The starting design was a 64-residue, four-helix minibinder that lay against a largely helical surface of its target, a DUF2267 domain-containing protein from Alphaproteobacteria.

Target sequence: MSEEVVTSEISADLDQVVGLMQQHGIRRIPLSRPVGLVTFDDLVVDSSLSLETLRGIVTAQLEVEAPHKPAGMLHPSAGMTAQSRTRALMRAKARAEATYGRMLQAMADATGLERNSAERALLIACCMLCRRLAPGEAQHLIAQLPSLLQQQLDQCADGPDRAVSTEAIEDKLSRSLGLAPESASEILRAICRVIAENVSEGQIQEVRGQLPDEMKALFPITA

Starting binder sequence: SRRARRLVEELQRRFGPEVIDFLFLQASPPTRVAFVRRVFPEISEDEAEDVADEVERALRERYQ

Predicted starting complex, target first:
């Protein structure tokens, strides 16, 4: 039997949600509807959960994420798989940071902005571009970007917002970064080139299909 | 700091070092600070940030 997605009714109280997370070792539980997911961060800051209950949740996660625990392994080895999981998670986070760091370096190189300003410019342009698109298309575009960027764009697939235009994005960049209009235009075009380098050609064609003609110039067709 | 290292040792004693490591890898930076302040409600936000930074430093050293 394949493992079922664990869900909770909208009226489920916190104790029921916590119990499901401990039982299944799940970081998130999708509620039936119309509510969103209960995140790990939500649980940690919730003062109604005791610190002992929180400890139990994390302990259960450590036990579930040891899929290769040998049968009959004795208790002196009880911490071996936990250290392996932590090391794997550390490596995954380091790889995600490296991937996003390479994109930010490409952005800084292409725009001439210092690293933090290049990141702000990227976030502004990506979010406004996503808001111009239908939510499903925005979600597909976001899914091809580095995972750390995806986390910052999760509220940006709420369009389509027809007020978004090339000029609207340029104005936002100019105001946010203190740029002259010509610099904002050059920077936006550089941002779009970097985005196109990080997603498939098919994805860019789908994005172009939803953009008005004046915005298609941001993603020019090259042979 | 010396105080941040003492508080990290207390976190690890109360929860277990593996639980603290895994909790901090999952939690966002603001949540890490909030957690530290839940455990030690008397410390300032700046002190809690120092504690969270020390946990991350020790974790990266342990698992490099």
């Amino acid at each position: 039997m394949s493992e079922e997605v664990v869900t909770s009714e909208i009226s489920a109280d916190l104790d029921q949600v916590v119990g499901l997370m401990q039982q299944h070792g799940i970081r998130r539980i999708p509620l039936s509807r119309p509510v969103g997911l209960v995140t790990f961060d939500d649980l940690v800051v919730d003062s109604s959960l005791s610190l002992e209950t929180l400890r139990g949740i994390v302990t259960a996660q450590l036990e579930v994420e040891a899929p290769h625990k040998p049968a009959g392994m004795l208790h002196p080895s009880a911490g071996m798989t936990a250290q392996s999981r932590t090391r794997a998670l550390m490596r995954a986070k380091a790889r995600a940071e490296a991937t996003y760091g390479r994109m930010l370096q490409a952005m800084a190189d292409a725009t001439g902005l210092e690293r933090n300003s290049a990141e702000r410019a990227l976030l502004i342009a990506c979010c406004m571009l996503c808001r111009r698109l239908a939510p499903g298309e925005a979600q597909h575009l976001i899914a091809q970007l580095p995972s750390l960027l995806q986390q910052q764009l999760d509220q940006c697939a709420d369009g389509p917002d027809r007020a978004v235009s090339t000029e609207a994005i340029e104005d936002k960049l100019s105001r946010s970064l203190g740029l002259a209009p010509e610099s904002a235009s050059e920077i936006l075009r550089a941002i779009c080139r970097v985005i196109a380098e990080n997603v498939s050609e098919g994805q860019i064609q789908e994005v172009r299909g939803q953009l008005p003609d004046e915005m298609k110039a941001l993603f020019p067709i090259t042979a | 700091s010396r105080r941040a290292r003492r508080l990290v040792e207390e976190l690890q004693r109360r929860f277990g070092p593996e639980v603290i490591d895994f909790l901090f890898l999952q939690a966002s930076p603001p949540t890490r600070v909030a957690f530290v302040r839940r455990v030690f409600p008397e410390i300032s936000e700046d002190e809690a940030e120092d504690v969270a930074d020390e946990v991350e430093r020790a974790l990266r050293e342990r698992y490099q």

All structures and changes in binding described here were computed, not measured.

Binder Phe15, Val19, Phe22, Leu23, Phe35 and Val39 covered a hydrophobic patch that included target Phe40, Val44, Leu51, Leu54 and Val58. Binder Ser28 and Thr31 hydrogen-bonded to target Asp41, while binder Leu25 and Tyr63 rested on the target helix bearing Met90.

The first mutant, Pro17→Glu/Ala34→Tyr, changed a helix 2 proline with no steady target contact and a helix 3 alanine that grazed target Val45. It outperformed the starting design in silico, and both mutations were kept. Tyr34 packed against target Val44 and Val45, whereas Glu17 stayed clear of the target. Covering the valines with a ring probably helped, although neither mutation was tested alone.

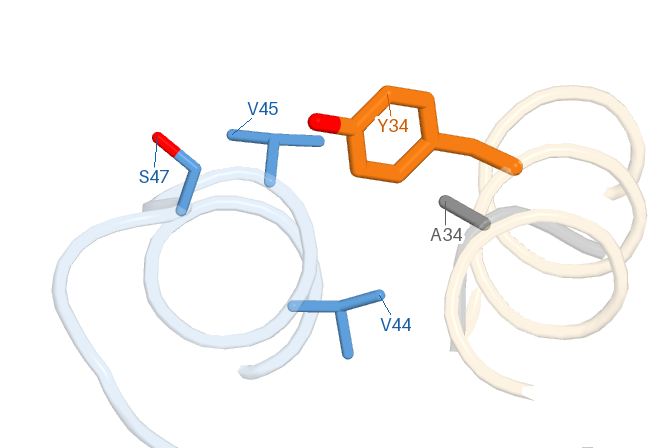
Ala34→Tyr beside target Val44, Val45 and Ser47, with the old side chain gray, the new one orange and target residues blue. These views use one predicted model apiece and draw its polar contacts as dashes; the text goes by what most predictions agree on, which may be fewer bonds.

Leu59→Val shortened a helix 4 residue that lay outside the interface. The change was predicted to be helpful and was carried forward. Val59 made no lasting target contact either. An unfavorable approach between binder Glu56 and target Glu97 disappeared, but it recurred in later models, so the contacts offered no firm explanation.

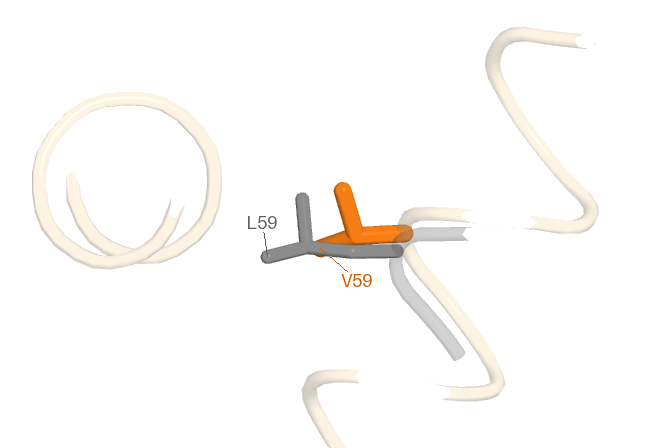
Leu59→Val, with no target residue close enough to be drawn.

In helix 2, Glu18→Pro replaced a residue that brushed target Leu62, Thr86 and Met90. The mutation was predicted to be harmless but brought no gain and was not kept. Proline still grazed Leu62 and Met90, suggesting that the glutamate contributed little.

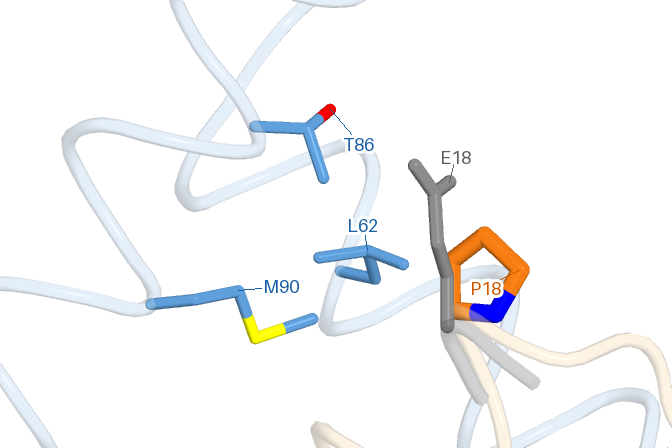
Glu18→Pro near target Leu62, Thr86 and Met90.

Asp21→Met/Pro29→Leu/Pro30→Ser altered an aspartate lying against target Met90 and two prolines at the start of helix 3, of which only Pro30 reached the target, lightly, at Asn116. This mutant outperformed the best design so far in silico, and all three mutations were retained. Leu29 packed against target Leu104, Arg115, Asn116 and Glu119, and the backbones of Leu29 and Ser30 hydrogen-bonded to Glu119. Met21 only skimmed Met90. Proline lacks an amide hydrogen, so its replacement plausibly let the helix end bond to the carboxylate, although the individual contributions were not separated.

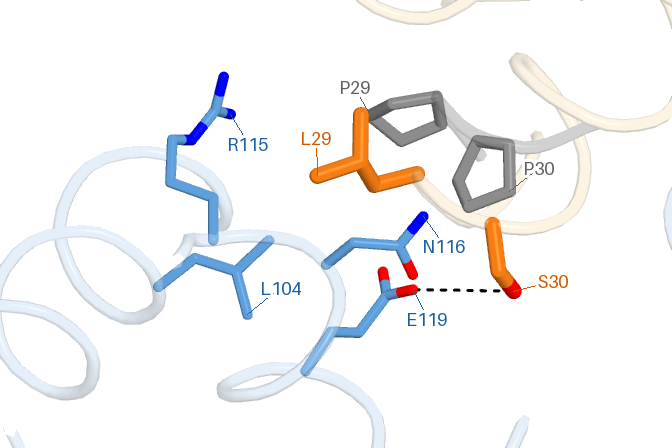
Pro29→Leu/Pro30→Ser with target Leu104, Arg115, Asn116 and Glu119.

Thr31→His/Val59→Tyr changed the threonine that bonded to target Asp41 and touched Val44, along with the non-contacting valine. The pair was predicted to be very harmful, and no reliable binding pose emerged. Histidine may have fitted poorly against Asp41, or the bulky tyrosine may have disturbed the binder's own packing.

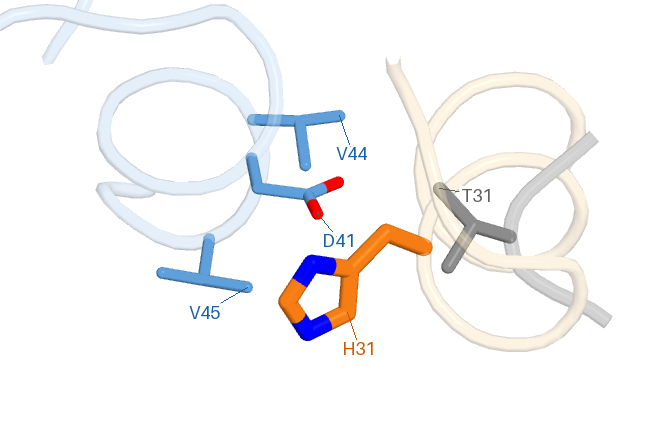
Thr31→His with target Asp41, Val44 and Val45.

Gln26→Thr/Ala27→Leu/Ser28→Met spanned the end of helix 2 and the following loop. Gln26 had contacted target Phe40, Lys93 and Gln151, Ala27 had grazed target Asp41 and Leu148, and Ser28 had bonded to Asp41. In silico the mutant roughly matched the best design so far, which stayed unchanged. Thr26 retained only the Phe40 contact, Leu27 met target Phe40, Asp41 and Val44, and Met28 kept the backbone bond to Asp41 while reaching target residues including Tyr100 and Leu148. Added packing may have offset the lost hydrogen bonds.

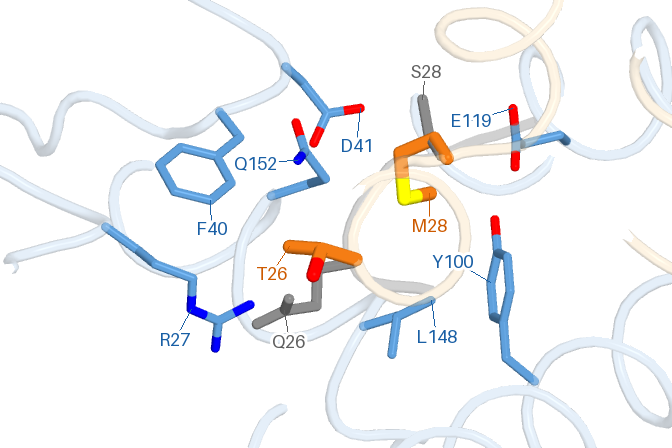
Gln26→Thr/Ser28→Met with target residues including Phe40, Asp41, Tyr100 and Leu148.

In Met21→Phe/Phe35→Tyr/Arg38→Gln, the methionine had skimmed target Met90, the phenylalanine had covered target Val44 and Leu54, and the arginine had bonded to the target backbone at Val44 and Leu49. The mutant underperformed severely in silico and could not be placed with confidence. A hydroxyl in a hydrophobic patch and a glutamine too short to bridge the backbone sites were both plausible causes.

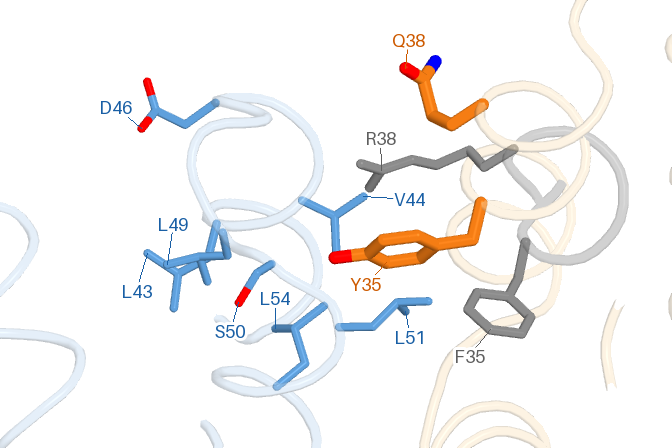
Phe35→Tyr/Arg38→Gln with target residues including Val44, Leu49, Leu51 and Leu54.

Phe24→Trp/Leu29→Pro/Tyr34→Ala enlarged a non-contacting residue and reverted the leucine at target Leu104 and Glu119 and the tyrosine at target Val44 and Val45. The combination was predicted to be strongly harmful, leaving the pose uncertain. Loss of the recently gained packing and backbone bonding was a likely reason, though tryptophan may have contributed.

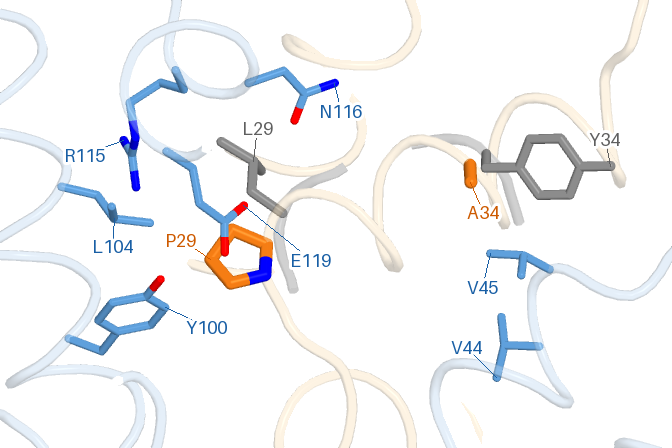
Leu29→Pro/Tyr34→Ala with target residues including Val44, Val45, Leu104 and Glu119.

Arg14→Leu/Glu56→Gln removed two charges: a helix 1 arginine that grazed target Leu51 and Arg55, and a helix 4 glutamate that paired with target Arg115 while lying near Glu97. In silico, it underperformed by a wide margin. Leu14 only brushed Arg55 and Gln56 only Glu97, while binder Gln26 lost its hydrogen bonds to the target. The salt bridge may have been worth more than relief from like-charge repulsion, but position 14 could also have mattered.

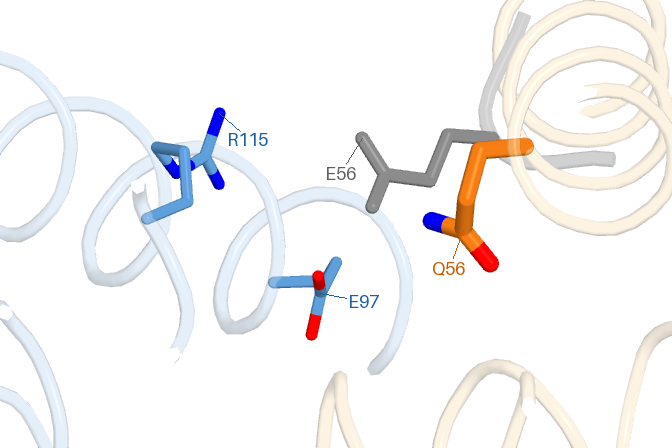
Glu56→Gln with target Glu97 and Arg115.

Arg38→Lys/Arg62→Ser replaced the arginine that held the target backbone at Val44 and Leu49, and a helix 4 arginine whose backbone bonded to target Arg87 despite their like charges. It was predicted to be very harmful and gave no dependable pose. Lysine preserves charge but lacks arginine's forked array of hydrogen-bond donors, which may explain part of the loss.

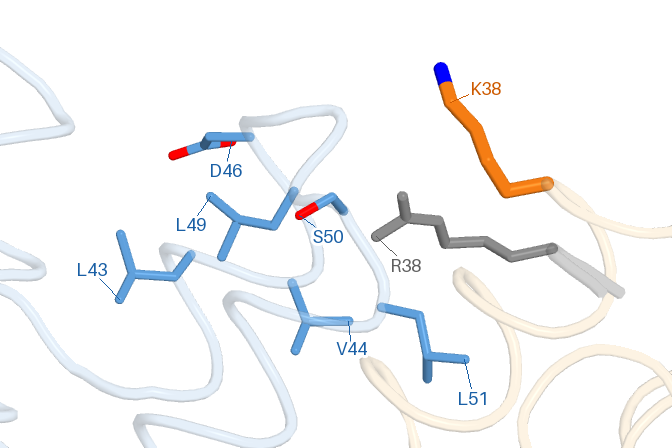
Arg38→Lys with target residues including Val44, Asp46, Leu49 and Leu51.

Gln26→Met/Arg62→Trp put hydrophobic residues in place of the glutamine bonded to target Lys93 and the arginine beside target Arg87. This mutant greatly underperformed in silico, with no settled pose. Because the Lys93 bond had been lost without net cost in the Thr26 mutant, its removal alone was not a clear explanation.

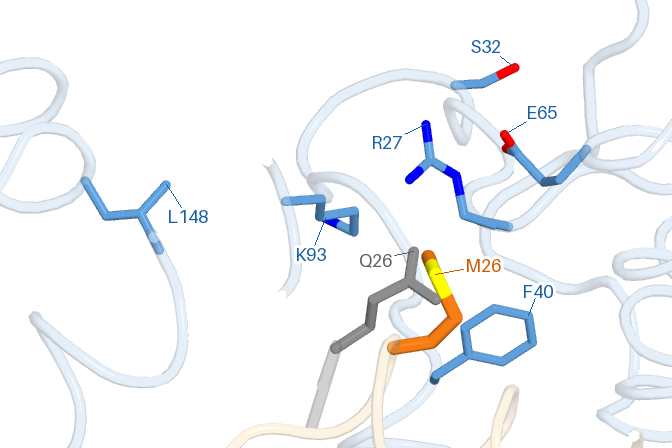
Gln26→Met with target residues including Phe40, Glu65 and Lys93.

Leu29→Pro/Ser30→Glu/Tyr34→Ala changed both residues bonded to target Glu119 and the tyrosine covering target Val44 and Val45. The predicted effect was severely harmful, and the binder's placement was unreliable. Beyond the likely loss of packing, proline removed a backbone donor and Glu30 may have repelled Glu119.

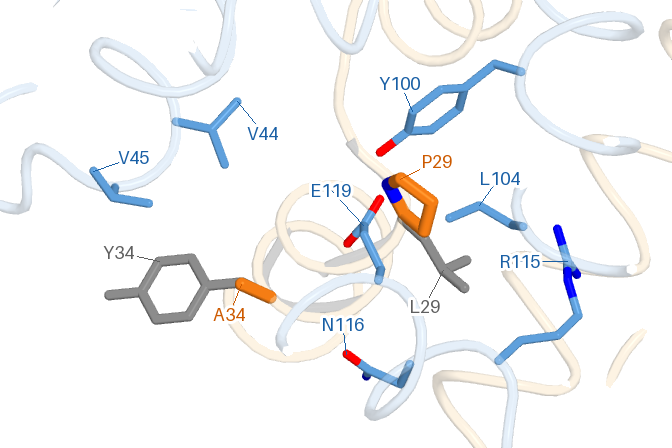
Leu29→Pro/Tyr34→Ala laid onto the earlier design's pose, near target Val44, Val45, Leu104 and Glu119.

Glu18→Asp/Leu23→Tyr/Arg62→Leu altered the peripheral glutamate, a leucine seated on target Phe40 and Val58, and the arginine at target Arg87. It underperformed heavily in silico and yielded no convincing complex. Tyrosine may have been too large and polar for the leucine's site, although every mutant that changed Arg62 also fared badly.

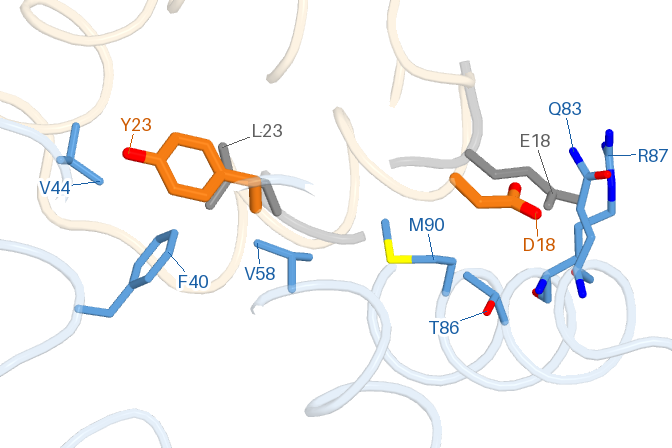
Leu23→Tyr/Glu18→Asp with target residues including Phe40, Val58, Thr86 and Met90.

Phe15→Leu exchanged the helix 1 ring that lay against target Leu51 and Arg55. This single mutation was predicted to be highly harmful. Leu15 kept the packing and backbone bond with Arg55 but lost Leu51, suggesting that the site needed the ring's reach as well as its hydrophobicity.

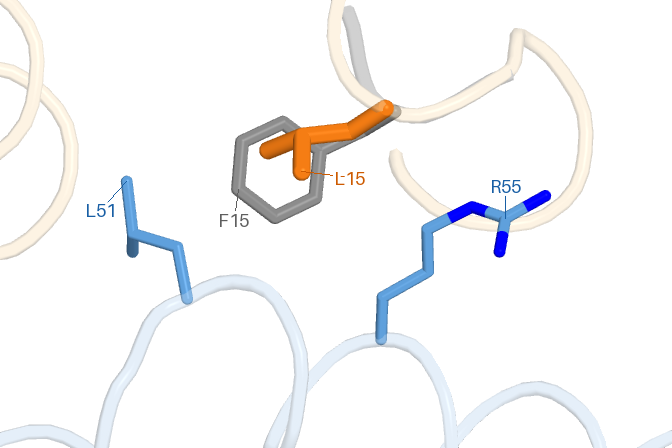
Phe15→Leu with target Leu51 and Arg55.

Leu25→Phe/Val33→Ser/Arg60→Lys changed a leucine nestled among target Met90, Lys93, Ala94 and Glu97, a valine grazing target Asn116, and an arginine paired with Glu97. The mutant underperformed sharply in silico and had no trustworthy pose. The ring may have crowded the target helix, or lysine may have paired less well with Glu97.

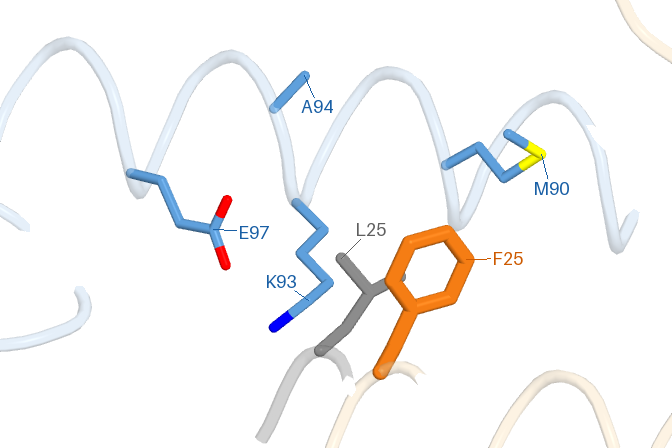
Leu25→Phe with target Met90, Lys93, Ala94 and Glu97.

Arg32→Gly/Glu49→Phe replaced another salt-bridge partner of target Glu97 and a glutamate that bonded to target Asn116 near Glu114. Together they were predicted to be very harmful, and the pose was unresolved. Both polar contacts were presumably lost, and glycine may also have loosened helix 3.

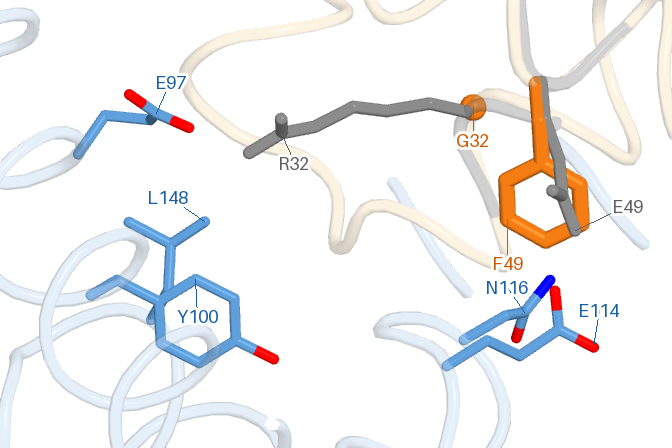
Arg32→Gly/Glu49→Phe laid onto the earlier design's pose, near target Glu97, Glu114 and Asn116.

Leu25→Val shortened the helix 2 leucine facing target Met90, Lys93, Ala94 and Glu97. Even alone, it underperformed drastically in silico, leaving no credible pose. Valine branches closer to the backbone and favors helices less, so it probably could not fill the site. With the Phe25 mutant, this suggested a preference for leucine's shape.

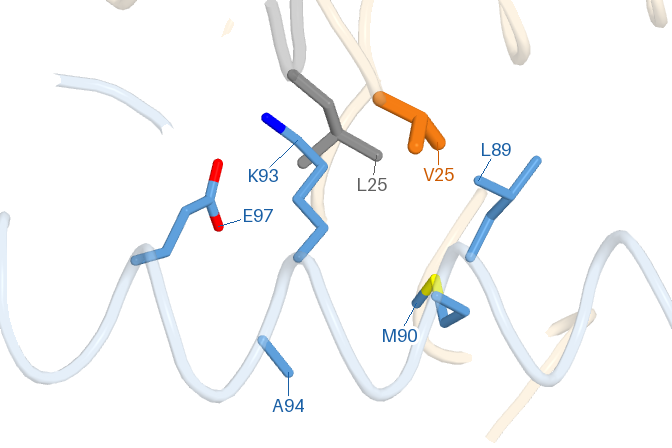
Leu25→Val with target Leu89, Met90, Lys93, Ala94 and Glu97.

Gln26→Ser/Leu29→Pro/Tyr34→Ala changed the binder residues at target Lys93, at Glu119 and at the Val44 and Val45 pair, respectively. It was predicted to be strongly harmful. Ser26 touched only target Phe40, Pro29 made faint contacts without the Glu119 bond, and Ala34 merely grazed Val45. Thinner contact at all three sites probably accounted for the decline.

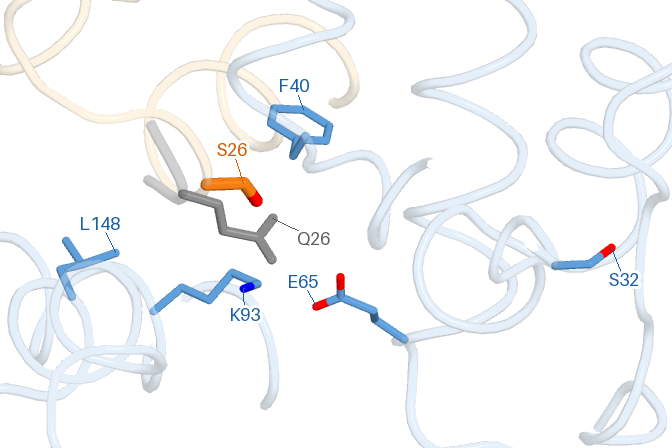
Gln26→Ser with target residues including Phe40, Glu65 and Lys93.

The best design overall carried Pro17→Glu/Asp21→Met/Pro29→Leu/Pro30→Ser/Ala34→Tyr/Leu59→Val. It far outperformed the starting design in silico, and its interface was predicted with confidence.

Final binder sequence: SRRARRLVEELQRRFGEEVIMFLFLQASLSTRVYFVRRVFPEISEDEAEDVADEVERAVRERYQ

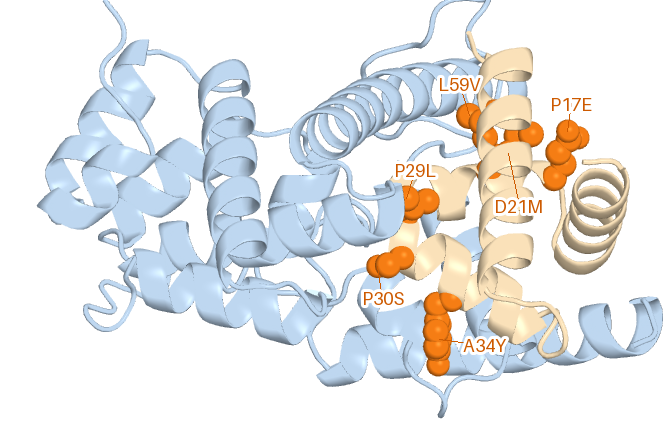
The final complex, with the target pale blue, the binder pale orange and side chains that differ from the start as orange spheres.

The predictions favored a binder that covered the target patch from Phe40 to Leu62 with hydrophobic side chains at positions 15, 19, 22, 23, 35 and 39, extended by a tyrosine at 34. Single mutations most directly supported an aromatic ring at 15, a leucine at 25 against the target's Met90 helix and, away from the interface, valine over leucine at 59.

Around this core, the favored design placed binder Ser28 and Thr31 at target Asp41, binder Arg38 at the target backbone, and a leucine at 29 with free backbone amides at 29 and 30 facing target Glu119. Binder Arg32 and Arg60 complemented target Glu97, and binder Asp53 and Glu56 complemented target Arg115. The predictions disfavored smaller side chains at 15 and 25. On the weaker evidence of combined mutations, they also disfavored proline at 29 with alanine at 34, tyrosine at 23 or 35, histidine at 31, replacement of Arg38 or Arg62, and removal of the salt bridges.